Sequence variants of a nanobody designed against ribosome-binding factor A

The target was ribosome-binding factor A from Succinivibrionaceae.

Target sequence: MPAKKSYGRNERVAAAVRRELADVLQNELKDPRVKNATITEVDVSPDLRNARVYISFLTDDEEEIKSAMTGLKSAKGFLRSQLAARLNLRYMPQLDLRYDSLVTESMKIDALIRKGLHKD

Starting nanobody, numbered sequentially along the chain: EVQLLESGGGEVQPGGSLRLSCAASGFTSDDYDDSWYRQAPGKQREWVSVIDSDGNTQYAESVKGRFTISRDNAKNTLYLQMSSLRAEDTAVYYCVRLQKDEDDDGGGWKQYWGQGTLVTVKP

All structures and mutational effects were computed, not measured by experiment.

(1) The Leu98Glu variant of the binder was predicted to lose affinity relative to the starting design, which served as the initial reference. Leu98, in CDR3, had rested against target Arg80 and Met92. The variant could not be placed reliably on the target, but a carboxylate probably suited this partly nonpolar site poorly, despite the nearby arginine.

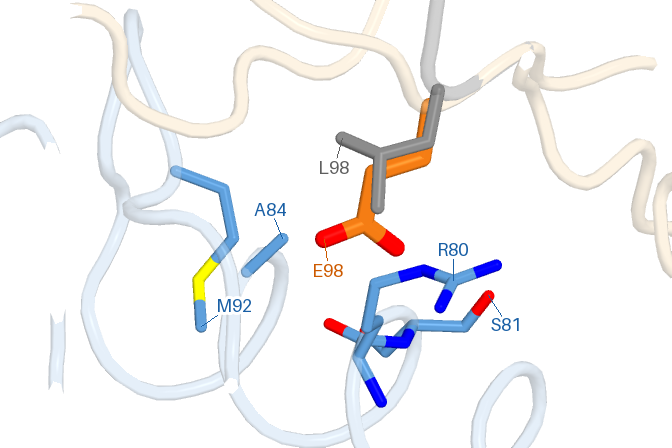
Leu98Glu overlaid on the reference pose, with the old side chain in gray, the new in orange, and target Arg80, Ser81, Ala84 and Met92 in blue. Here and below, any dashes link polar atoms that lie close in one sampled model; the text follows the consensus of the predictions, so the two can differ.

(2) Once Asp33Ile was introduced into CDR1, the nanobody became a weaker binder in the prediction. Asp33 had formed a salt bridge with target Arg80. The new binding geometry was uncertain, but isoleucine cannot pair with a charge, which likely explained the decline.

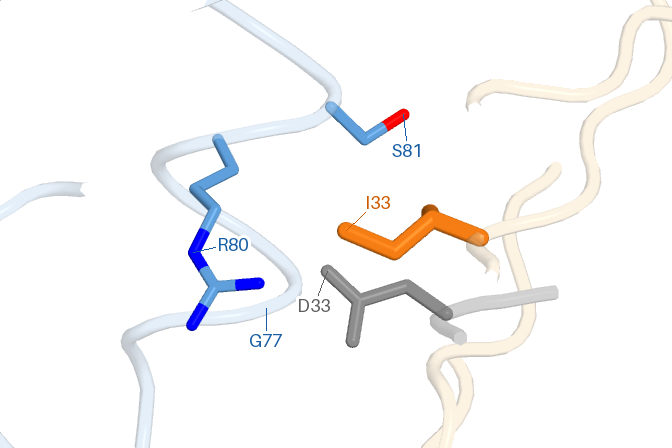
Asp33Ile with target Gly77, Arg80 and Ser81.

(3) The Asp104Gln variant was computed to bind about as tightly as the reference, which was retained. In CDR3, Asp104 had made a salt bridge with target Arg49 and a hydrogen bond to target Tyr91. No dependable pose emerged for the variant, although tolerance of a neutral amide suggested that this charge was dispensable.

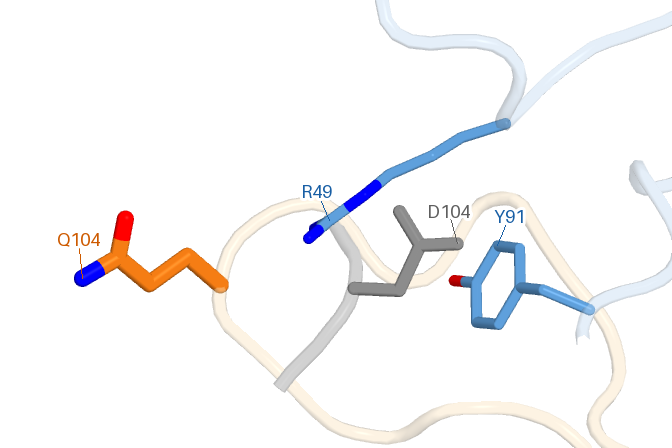
Asp104Gln overlaid on the reference pose, with target Arg49 and Tyr91.

(4) Introducing Leu98Arg and Gly107Ile into CDR3 decreased the predicted affinity. Leu98 had contacted target Arg80 and Met92, whereas Gly107 had only grazed target Arg49 and Gln94. Repulsion between the new arginine and Arg80 was plausible, but the new contacts were unresolved and neither mutation was isolated.

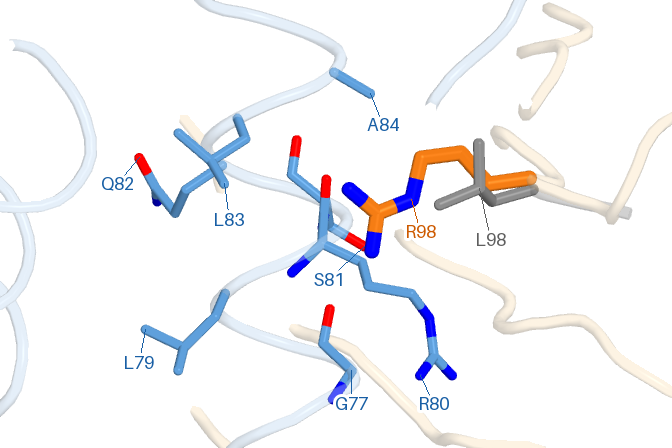
Leu98Arg overlaid on the reference pose, with target residues including Arg80, Ser81 and Ala84.

(5) The modelled interaction made by the Gly106Arg/Gly107Asp variant lost strength against the reference. Both CDR3 glycines had lightly brushed target Arg49 and Gln94, and Gly106 also target Asn50. These marginal contacts did not explain the loss, and the variant's placement was uncertain. The loop may have needed glycine's flexibility at one or both positions.

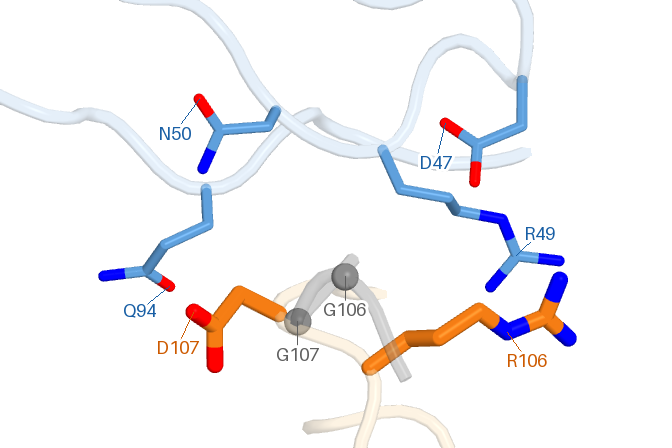
Gly106Arg and Gly107Asp with target Asp47, Arg49, Asn50 and Gln94.

(6) The Lys110Trp variant gained substantially in predicted affinity and became the reference. In CDR3, the lysine had lain against target Tyr91, while tryptophan engaged both Tyr91 and the adjacent Arg90. The broad indole ring probably offered more packing surface, and removing a positive charge near Arg90 may also have helped.

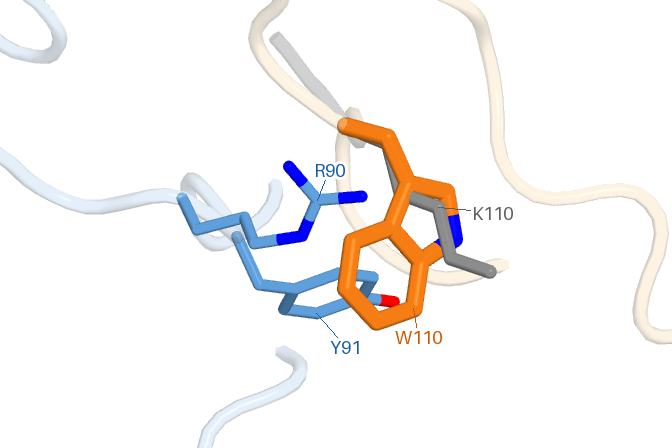
Lys110Trp with target Arg90 and Tyr91.

(7) With Gln58Tyr introduced into CDR2, the nanobody was predicted to be a much weaker binder than the new reference. Gln58 had leaned on target Phe78, ordinarily a reasonable partner for tyrosine too. The variant yielded no trustworthy pose, and the contacts left this large loss unexplained.

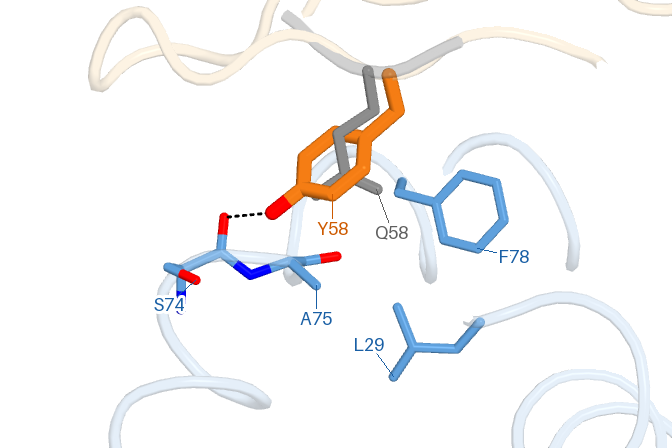
Gln58Tyr with target Leu29, Ser74, Ala75 and Phe78.

(8) The Asp33Glu variant was computed to bind less tightly than the reference. Both acids formed the salt bridge with target Arg80, so the contacts alone did not account for the difference. Glutamate's extra methylene may have made the same pairing more strained or more costly to hold in place.

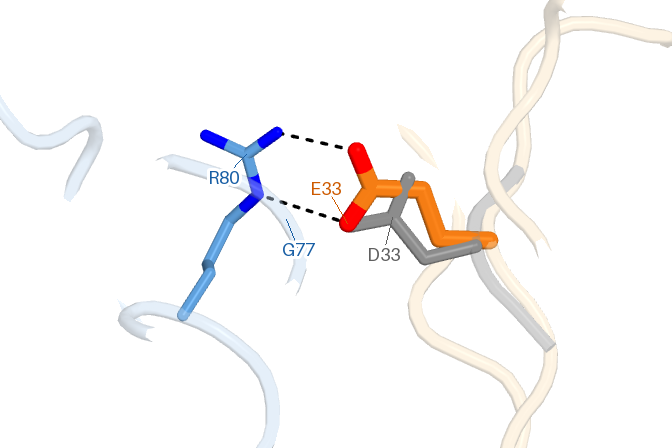
Asp33Glu with target Gly77 and Arg80.

(9) Introducing Leu98Asp greatly decreased the binder's predicted affinity. In this reference, Leu98 had sat against target Arg80 and Ala84. Although the variant's contacts could not be established, a short, charged side chain presumably gave up nonpolar packing and was costly to bury, in keeping with the glutamate result.

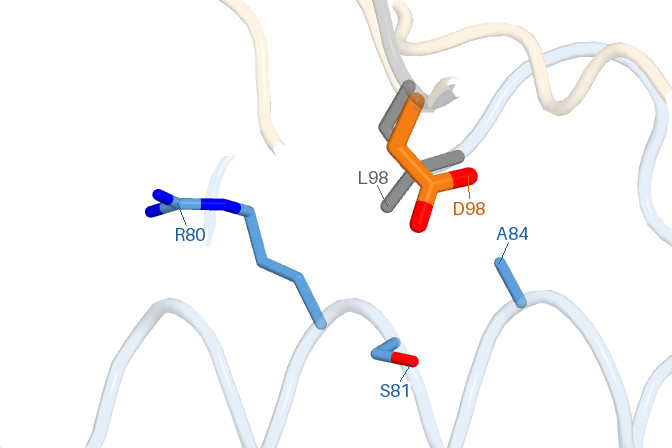
Leu98Asp overlaid on the reference pose, with target Arg80, Ser81 and Ala84.

(10) The interaction made by the Asp33Leu variant was modelled as far weaker than that of the reference. No reliable arrangement of the complex was obtained. Like isoleucine, leucine could not replace the salt bridge to target Arg80, suggesting that nonpolar bulk was a poor substitute for charge here.

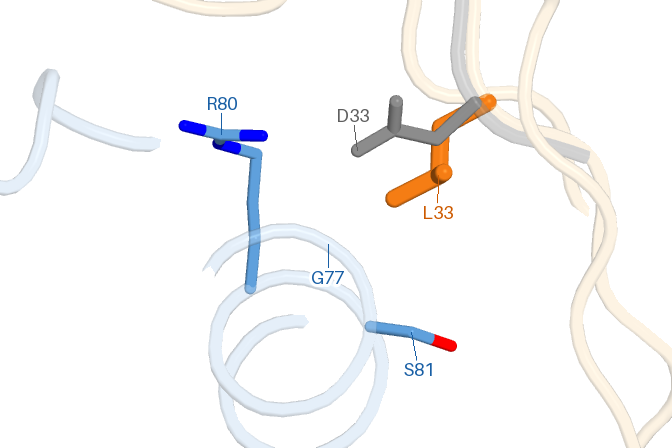
Asp33Leu with target Gly77, Arg80 and Ser81.

(11) The Asn56Arg/Trp110Lys variant showed a large loss of predicted affinity. Asn56, in CDR2, had scarcely reached target Ser74, whereas Trp110 had packed against target Arg90 and Tyr91. The new contacts were uncertain. Reversing the mutation of variant 6 probably explained much of the loss, though a contribution from Arg56 could not be excluded.

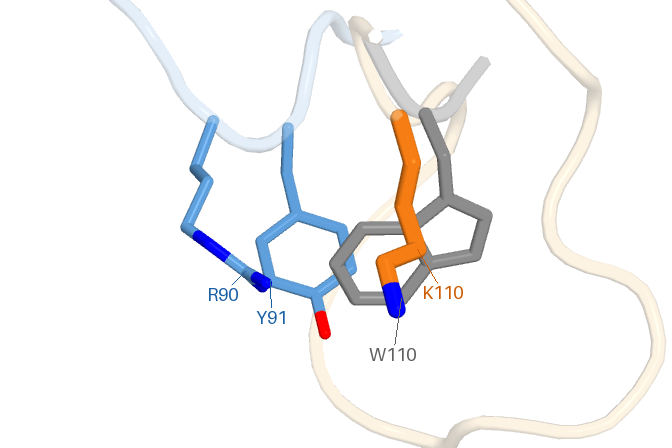
Trp110Lys with target Arg90 and Tyr91.

(12) Once Trp110Glu was introduced, the nanobody became a weaker binder in the calculation. Glutamate still touched target Tyr91 but no longer packed against Arg90, and binder Tyr37 lost its hydrogen bond to target Ser81. A charge complementary to Arg90 apparently did not make up for the missing aromatic surface.

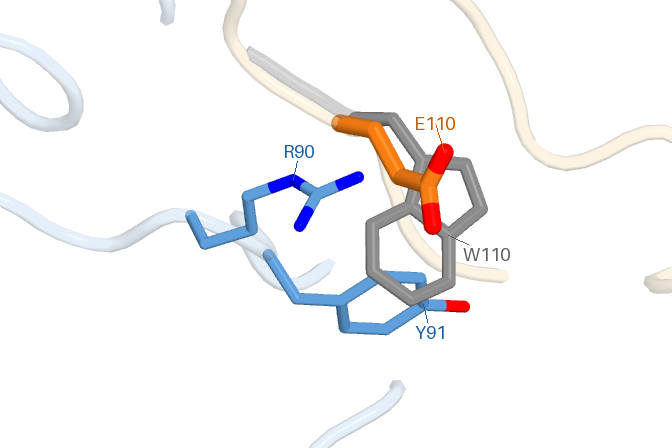
Trp110Glu with target Arg90 and Tyr91.

(13) The Tyr32Thr variant was predicted to bind more tightly than the reference and replaced it, carrying Trp110 forward. Neither tyrosine nor threonine at this CDR1 position made a persistent contact with the target, so contacts did not explain the gain. An indirect effect on the loop bearing Asp33 was possible.

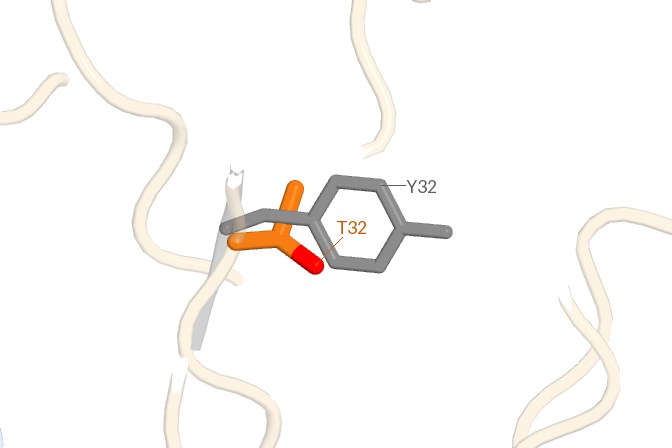
Tyr32Thr, with no target residue close enough to be drawn.

(14) Introducing Val50Met and Gln58Tyr together into CDR2 increased the predicted affinity, and both were carried forward. Valine had touched only target Phe78, while the longer methionine also reached Gly77 and Ser81. Tyr58 kept the Phe78 contact made by glutamine. Elsewhere, binder Asp33 gained a hydrogen bond to target Ser81, Leu98 a contact with target Met92, and Asp103 a salt bridge with target Arg49. Binder Ser35 and Tyr37 lost their hydrogen bonds to Ser81, and Trp47 its contact with target Gln82. Since Gln58Tyr had fared very poorly in variant 7, its effect may have depended on Met50 or Thr32, or been outweighed by the methionine. Val50Met was not tested alone.

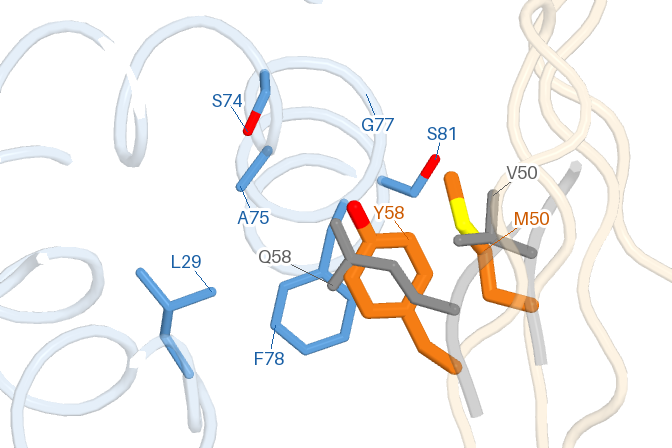
Val50Met and Gln58Tyr with target residues including Gly77, Phe78 and Ser81.

(15) The modelled interaction made by the Gly108Ile variant lost considerable strength against the reference. The backbone of Gly108, in CDR3, had hydrogen-bonded to target Tyr91, and isoleucine instead pressed against target Arg49 and Tyr91. Binder Asp104 gained a salt bridge with Arg49, but Asp101 lost both its salt bridge with Arg49 and its hydrogen bond to Tyr91, and Leu98 parted from target Met92. The added bulk probably disturbed the loop's polar network.

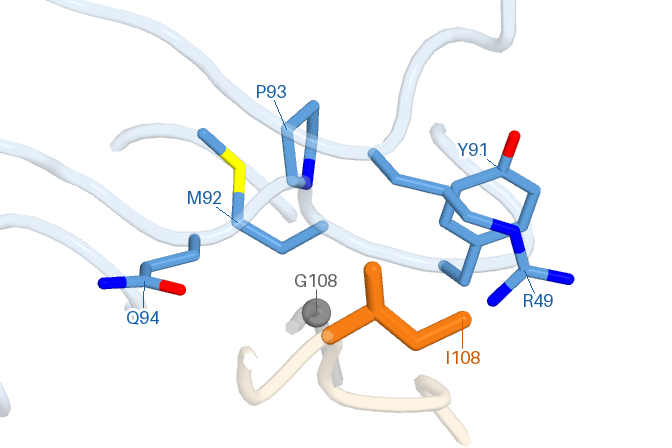
Gly108Ile with target Arg49, Tyr91, Met92, Pro93 and Gln94.

The best design was variant 14, which carried Tyr32Thr, Val50Met, Gln58Tyr and Lys110Trp. Its interface was modelled with confidence, and its predicted binding was far better than that of the starting nanobody.

Final sequence: EVQLLESGGGEVQPGGSLRLSCAASGFTSDDTDDSWYRQAPGKQREWVSMIDSDGNTYYAESVKGRFTISRDNAKNTLYLQMSSLRAEDTAVYYCVRLQKDEDDDGGGWWQYWGQGTLVTVKP

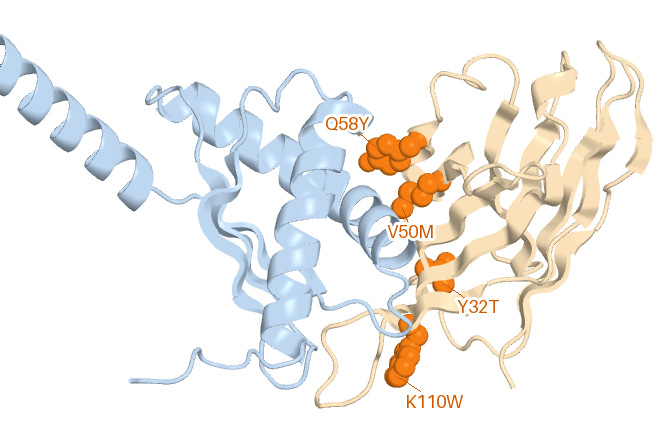
The final complex, with the target in pale blue, the binder in pale orange and the side chains that differ from the start as orange spheres.

Overall, the predictions favored a binder that engaged both the target helix around Arg80 and the loop around Tyr91. The best-supported preferences were a large aromatic residue at binder position 110 against target Arg90 and Tyr91, a nonpolar leucine at 98 against target Arg80, Ala84 and Met92, and a short acid at 33 paired with Arg80. Binder Trp47, Met50 and Tyr58 covered target Phe78, with tyrosine favored only alongside methionine, and threonine was preferred to tyrosine at 32. In CDR3, Asp101 linked target Arg49 and Tyr91, while Trp109 and Gln111 made backbone hydrogen bonds to target Met92 and Arg90, although these three binder residues were never varied. The predictions argued against charge at 98 or 110, nonpolar or longer side chains at 33, bulk at 108 and, less conclusively, replacement of the glycines at 106 and 107.